# Substitutions at the interface of a nanobody and a DUF3850 protein

The target was a DUF3850 domain-containing protein from Paenibacillus: MKPKLHKLKLSPEYFRDVRSGLKTFEVRKNDRSYKLGDLLMLREYNPTTKEFTGEAVLRRVSYMLSDPVYVKEGYVILGLDSSRR

The starting nanobody, numbered sequentially along its chain, was: EVQLVESGGGLVQPGGSLRLSCAASGFTFSKYDLYWVRQAPGKGLEWVATILYNGNNQYYVDSVKGRFTISRDNAKKSLYLQMNSLRAEDTAVYYCARDREPGSDSTVDGAGMAYRGQGTLVTVSS

Here is the predicted structure of the unmutated complex.
Amino acid sequence: MKPKLHKLKLSPEYFRDVRSGLKTFEVRKNDRSYKLGDLLMLREYNPTTKEFTGEAVLRRVSYMLSDPVYVKEGYVILGLDSSRR
Amino acid sequence: EVQLVESGGGLVQPGGSLRLSCAASGFTFSKYDLYWVRQAPGKGLEWVATILYNGNNQYYVDSVKGRFTISRDNAKKSLYLQMNSLRAEDTAVYYCARDREPGSDSTVDGAGMAYRGQGTLVTVSS
């Protein structure tokens, strides 16, 4: 089974924290078929200017939590591995 | 109409090199992130490499890192994949692809690509 690549926008402050390793998870609508081992390309996107900065970071989905006891219906928490710099 | 046409595939021995090209037409090339994906015989699609629309950032699946180089020429509306140190597991049909809309969130899989070419076959065999 080959991992899928999900390209996603990420606001500058969250992008900074994911890139630095401070933020090790993503909360996303569960609107695509995320699976363990999939890759996220998180692209820095300024929603005010509606522009990509040209920066991105690649992370691997290492854990998933979607149990509605703990996670709002329709959402998933994706744990992120630091795959490489 | 959007068109993507791959070329440059062929038969090569392990350790060899090939350069794939993709000619694009029918859209504003410089506004789109572009991808190479591949499909080995009897397998699903695998993302290989991405180049962002600004041309400054390139990303690769781990199995090709250090061996493959993605590049683009916006003036020629062309995408390239330089493949070095080829291995038998690189045997696949290679497709260039773009998303349906520039800048959209997207998933690269067999069901999620909006546009891709007809592919070019790369066979790595001794």

All structures were computed, and the effect of each substitution was inferred from prediction rather than measured.

## CDR2, CDR3 and the target's basic residues

The first variant, T50S+Y59R+D99M+S104R, was predicted to be strongly deleterious. In the starting binder, T50 and Y59 of CDR2 rested against target M41, while D99 of CDR3 formed a salt bridge with target K7. The variant could not be placed reliably, perhaps because removing an acid and adding arginines suited this basic surface poorly.

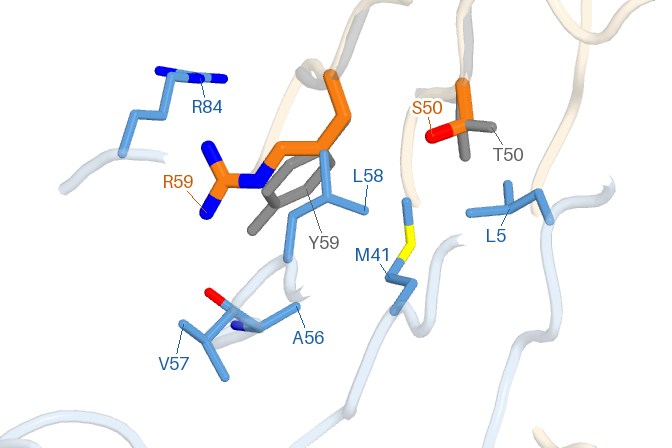
Y59R and T50S are overlaid on the starting pose near target M41, A56 and L58, with old side chains gray, new ones orange and target residues blue. Throughout, dashed lines are the polar contacts of just the one model drawn; the text counts only contacts that most of the models share.

With G55L+D105E, the modelled interface improved, and this variant became the parent for further changes. The new CDR2 leucine met target G54, where glycine had made no stable contact. In CDR3, the acid at 105 exchanged salt bridges with target K9 and R43 for ones with target R28 and R32, plausibly through glutamate's longer reach.

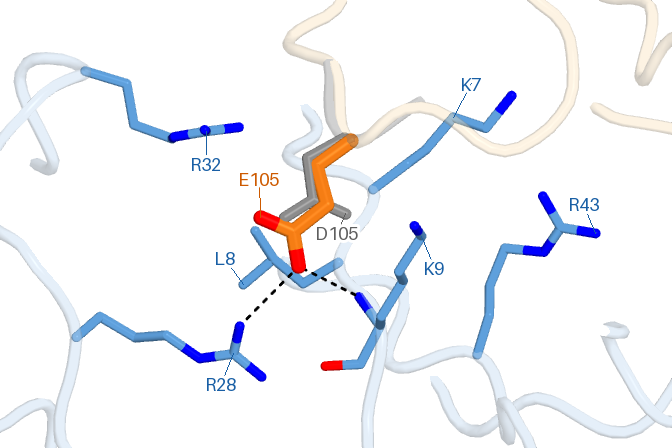
D105E is shown among target K9, R28, R32 and R43.

D33W+T50I+E105V+T107W came out far behind the parent in the prediction. Hydrophobic residues replaced CDR1 D33, which had paired with target K7 and R43, the salt-bridging E105, and T107, which had hydrogen-bonded to target H6. No dependable pose emerged, consistent with a need for polar partners here.

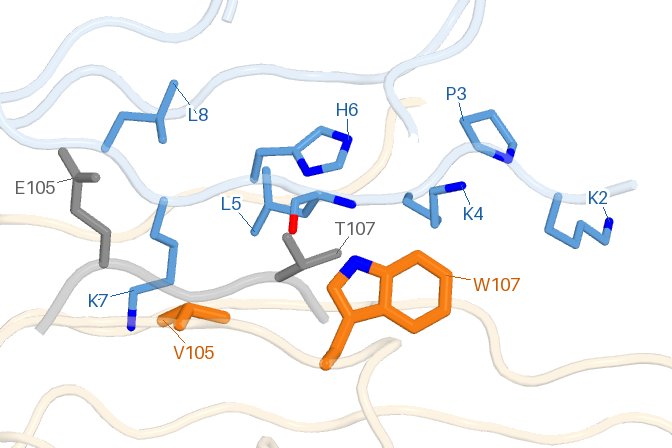
E105V and T107W are overlaid on the parent's pose beside target K4, H6 and L8.

Predicted binding was reduced by T50V+Y59Q+S106V+V108W. Binder positions 106 and 108 kept their backbone hydrogen bonds with target K7 and L5. Glutamine at 59 still touched target M41 but lacked tyrosine's packing and hydrogen bond with target A56, and neighbouring CDR2 contacts with target F52 and G54 also disappeared.

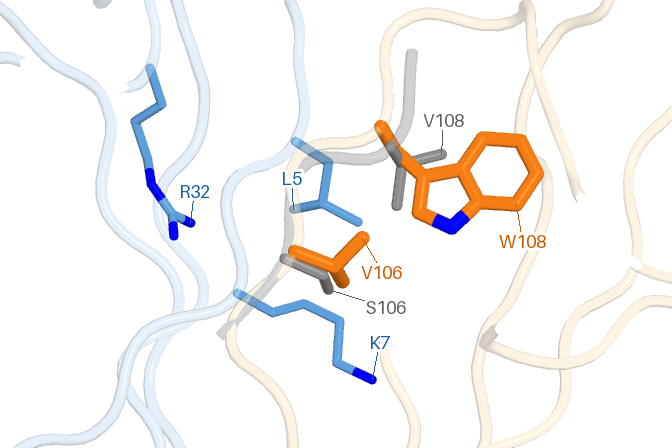
S106V and V108W appear with target L5, K7 and R32.

For D33N+Y59L, the predicted effect was strongly negative. Asparagine removed the charge facing target K7 and R43, and leucine lacked the hydroxyl with which tyrosine could bond to the backbone of target A56. The binder's placement was too uncertain to assign new contacts.

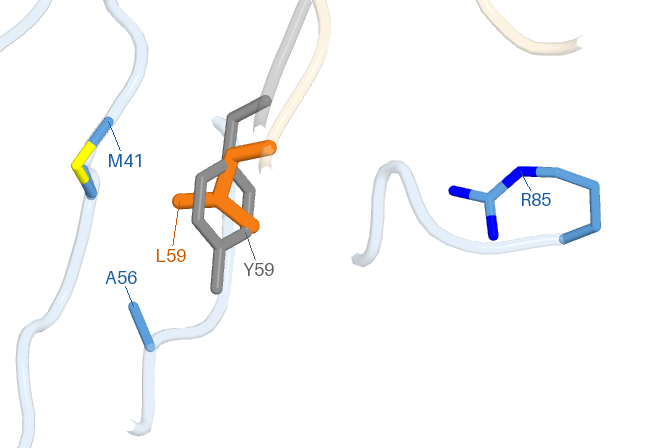
Y59L is shown beside target M41 and A56.

L52Q+E105S greatly reduced predicted binding. In the parent, CDR2 L52 lay against target R43, and E105 reached target R28 and R32. A short, neutral serine could not reproduce those salt bridges, which may partly explain why no convincing pose was found.

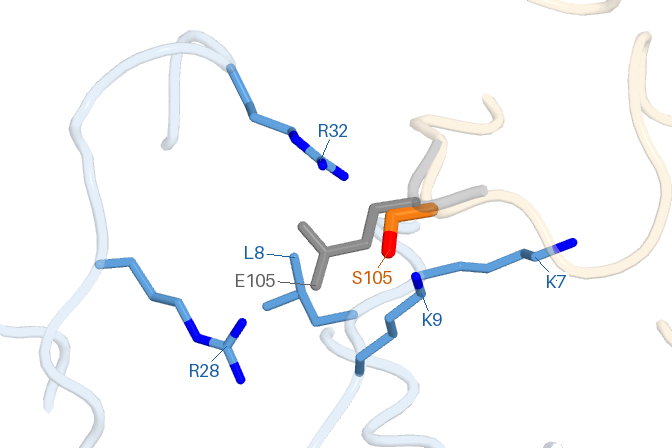
E105S appears near target K9, R28 and R32.

The modelled interface deteriorated sharply with D99L+E105K+S106T+V108L. These CDR3 changes removed the acid paired with target K7 and reversed the charge facing target R28 and R32. Repulsion was a plausible cause, although there was no reliable pose in which to examine it.

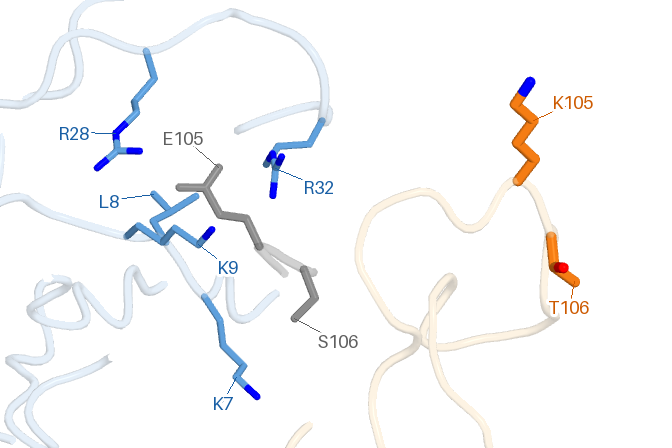
E105K and S106T are overlaid on the parent's pose near target K7, R28 and R32.

## Contacts along the target's strands

T50W+L52Y+Y53A+Y59F, confined to CDR2, came out behind in the prediction. Binder W50 and Y52 both contacted target R43, but A53 no longer reached target F52, and F59 kept its packing without the hydrogen bond to target A56. The salt bridge from binder D33 to target K7 also vanished, so the added aromatic contacts apparently did not offset the losses.

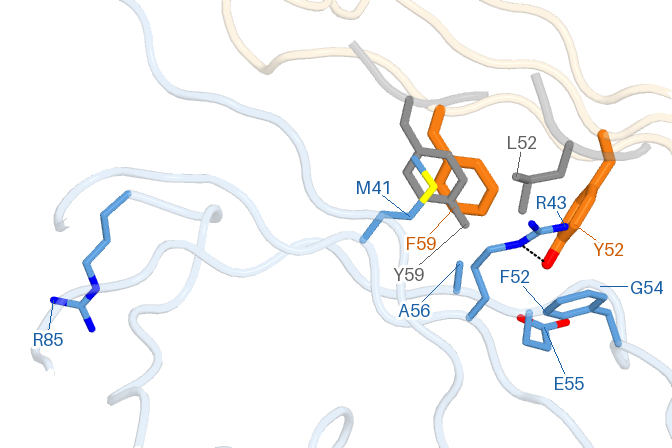
L52Y and Y59F are shown with target M41, R43, G54 and A56.

The predicted effect of Y53E+V108W was negative. Binder position 53 traded packing against target F52 for a salt bridge with target R43, while binder N54 lost its hydrogen bond to the backbone of target F52. Tryptophan at 108 preserved the backbone bond to target L5 but no longer packed against it, suggesting that its bulk offered little.

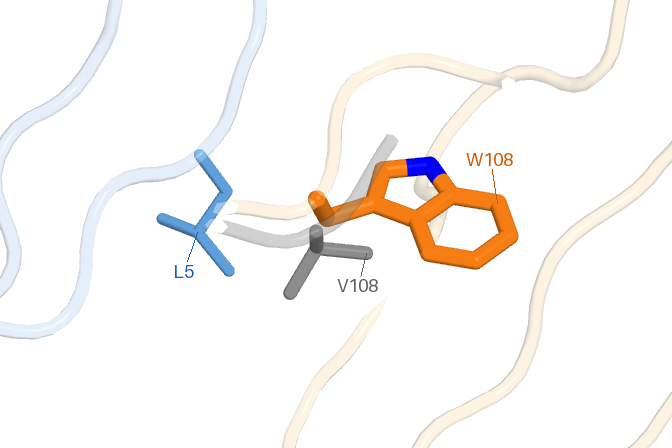
V108W is shown next to target L5.

N54T+T107Y was predicted to be deleterious. Threonine at 54 touched target G54 instead of bonding to target F52, and tyrosine at 107 lay against target H6 and R32 without threonine's hydrogen bond to the histidine. Exchanging hydrogen bonds for packing may have outweighed a new salt bridge between binder D109 and target K4.

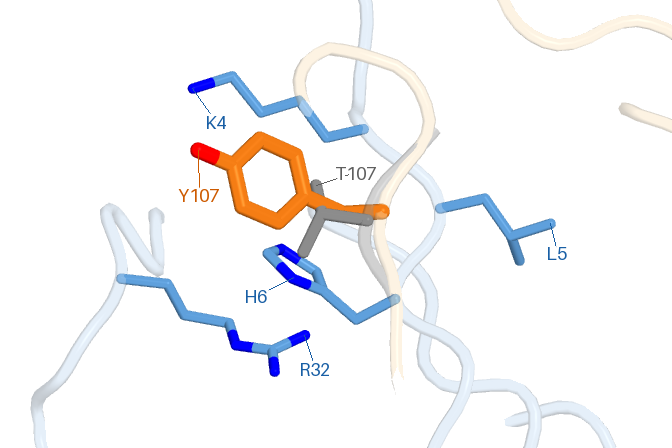
T107Y appears among target K4, H6 and R32.

With L55I+E105D+A111S+A114G, predicted binding was reduced. Isoleucine at 55 lost the contact with target G54, and the shorter aspartate at 105 stayed beside target L8 and K9 but formed no salt bridge. CDR3 positions 111 and 114 had no lasting target contact before or after.

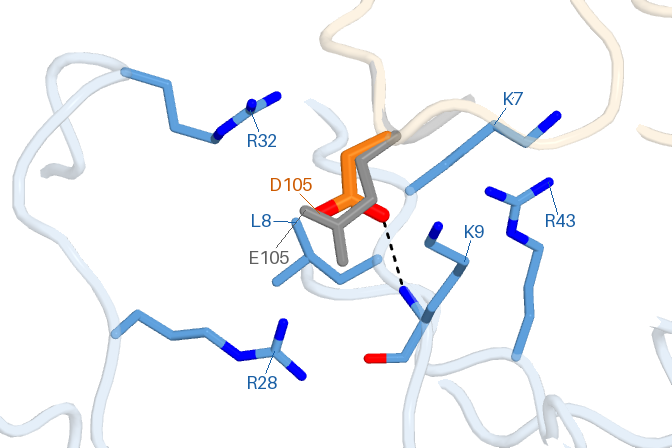
E105D is shown with target L8, K9, R28 and R32.

Y53H+T107I fell behind the parent in the prediction. Histidine only grazed target F52, against which tyrosine had packed, and binder N54 again lost its bond to that residue. Isoleucine at 107 added contact with target R32, but its nonpolar side chain could not hydrogen-bond to target H6.

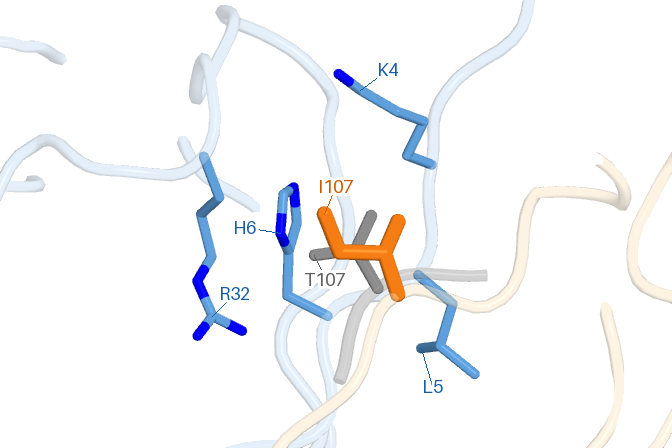
T107I appears beside target K4, H6 and R32.

N54K+V108I came out ahead in the prediction and became the parent. Lysine retained the hydrogen bond to the backbone of target F52, added a salt bridge with target E51 and lay along target T53 and G54. Isoleucine at 108 kept valine's contacts with target L5. The new charge pair offered the most visible explanation, although neither substitution was tested alone.

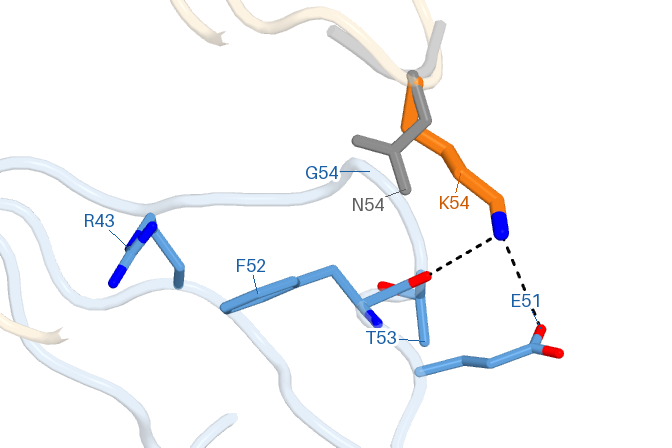
N54K is shown with target E51, F52, T53 and G54.

D33I+T50P+L52G+L55G caused the modelled interface to deteriorate severely. The binder shifted, bringing P50 against target L5, L39 and L58. Isoleucine at 33 offered only packing in place of salt bridges to target K7 and R43, the glycines made little or no contact, and binder K54 switched from target E51 to target E55.

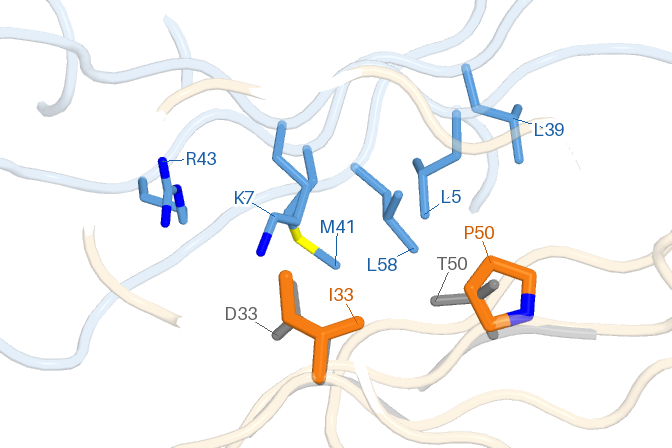
D33I and T50P are shown near target K7, L39 and M41, with the parent overlaid on the variant's pose.

## CDR3 and the flanking CDR2 contacts

Q58K+G103D+G112D+A114G was predicted to be beneficial, and the whole set passed into the parent. Binder position 103 kept its backbone hydrogen bond to target K9, while the other substituted sites remained without stable contacts. Elsewhere, binder P102 and T107 gained hydrogen bonds to target R43 and R32, and framework D62 met target S83, but binder D33 lost its salt bridges. A more acidic CDR3 may have complemented the basic surface, though direct contacts did not explain the result.

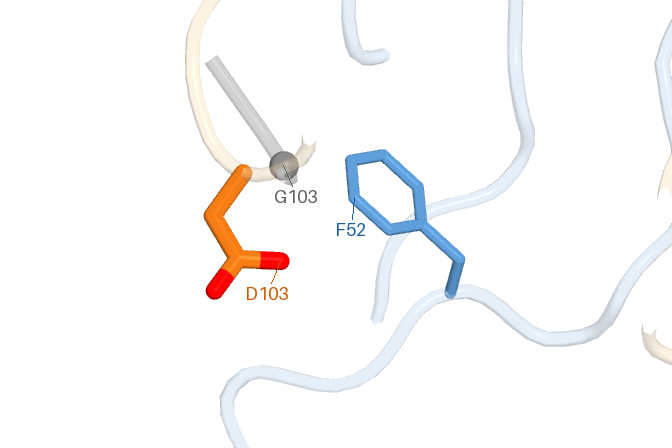
G103D is shown with target F52.

Against this parent, T50V+E105D had a negative predicted effect. Valine touched target M41 as threonine had, while aspartate formed a salt bridge with target R43 instead of target R28. Binder N57 also lost a hydrogen bond to target E55, and renewed contacts from binder D33 and Y35 to target K7 evidently did not compensate.

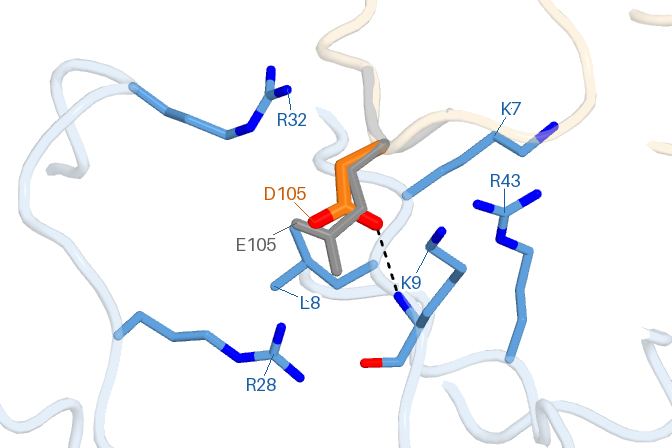
E105D appears among target K9, R28, R32 and R43.

Predicted binding was greatly reduced with Y59V+D103E. Position 103 of the binder still bonded to target K9 through its backbone. Valine at 59 contacted target M41 and L58 but lost tyrosine's packing and hydrogen bond with target A56, making it the likelier, though unisolated, cause.

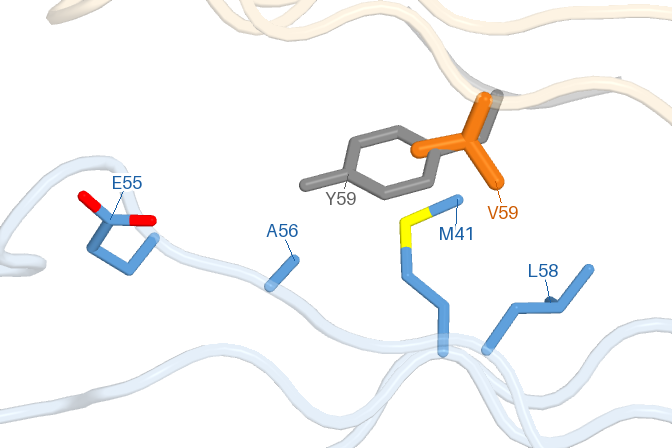
Y59V is shown beside target M41, A56 and L58.

K54N+L55G+E105D+D109G came out far behind in the prediction. The salt bridges to target E51 and R28 disappeared, with aspartate at 105 pairing with target K9 instead. The glycines also gave up packing against target G54, E55 and K4, so both CDR2 and CDR3 lost contacts.

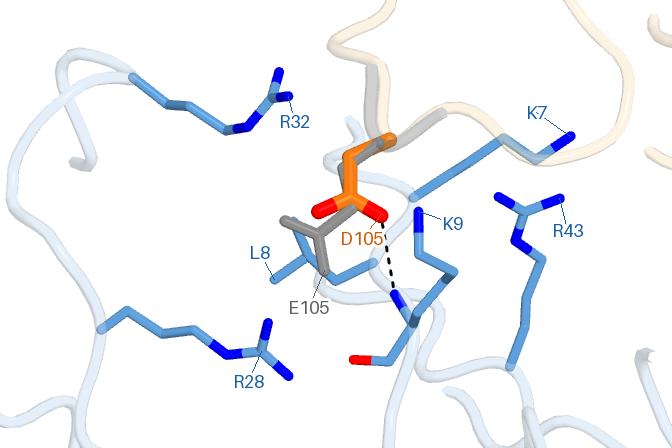
E105D is shown near target L8, K9 and R28.

## The interface as a whole

The best design carried N54K+G55L+Q58K+G103D+D105E+V108I+G112D+A114G. Its interface was modelled with confidence, and its predicted binding was greatly improved over the start.

Its sequence was: EVQLVESGGGLVQPGGSLRLSCAASGFTFSKYDLYWVRQAPGKGLEWVATILYKLNNKYYVDSVKGRFTISRDNAKKSLYLQMNSLRAEDTAVYYCARDREPDSESTIDGADMGYRGQGTLVTVSS

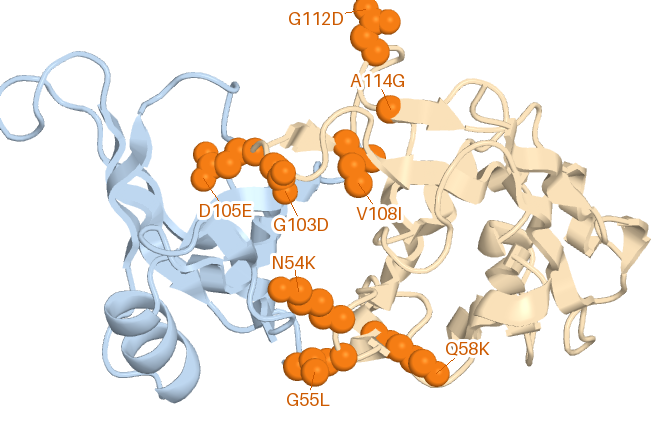
The final complex is shown with the target pale blue, the binder pale orange and side chains that differ from the start as orange spheres.

Because every variant combined substitutions, preferences at single positions remained inferences. In CDR3, the predictions favored acidic residues facing the target's basic surface: D99 opposite target K7, and glutamate rather than aspartate at 105 to reach target R28. Binder S106 and I108 paired with the target strand through their backbones, with a small hydroxyl side chain preferred at 107 beside target H6, and a branched aliphatic one at 108 against target L5.

In CDR2, the predictions favored lysine at 54 for target E51, leucine at 55 over target G54 and E55, and tyrosine at 59, which supplied both packing and a hydrogen bond at target A56. Binder T50 and framework W47 helped cover the hydrophobic patch around target M41, and no variant replacing binder T50, L52 or Y53 came out ahead.

The predictions disfavored combinations that removed the binder's acids at 33, 99 or 105, although D33 formed no salt bridge in the final model. They also argued against tryptophan at 108 and against giving up the hydrogen bonds at 54, 59 or 107 for packing alone.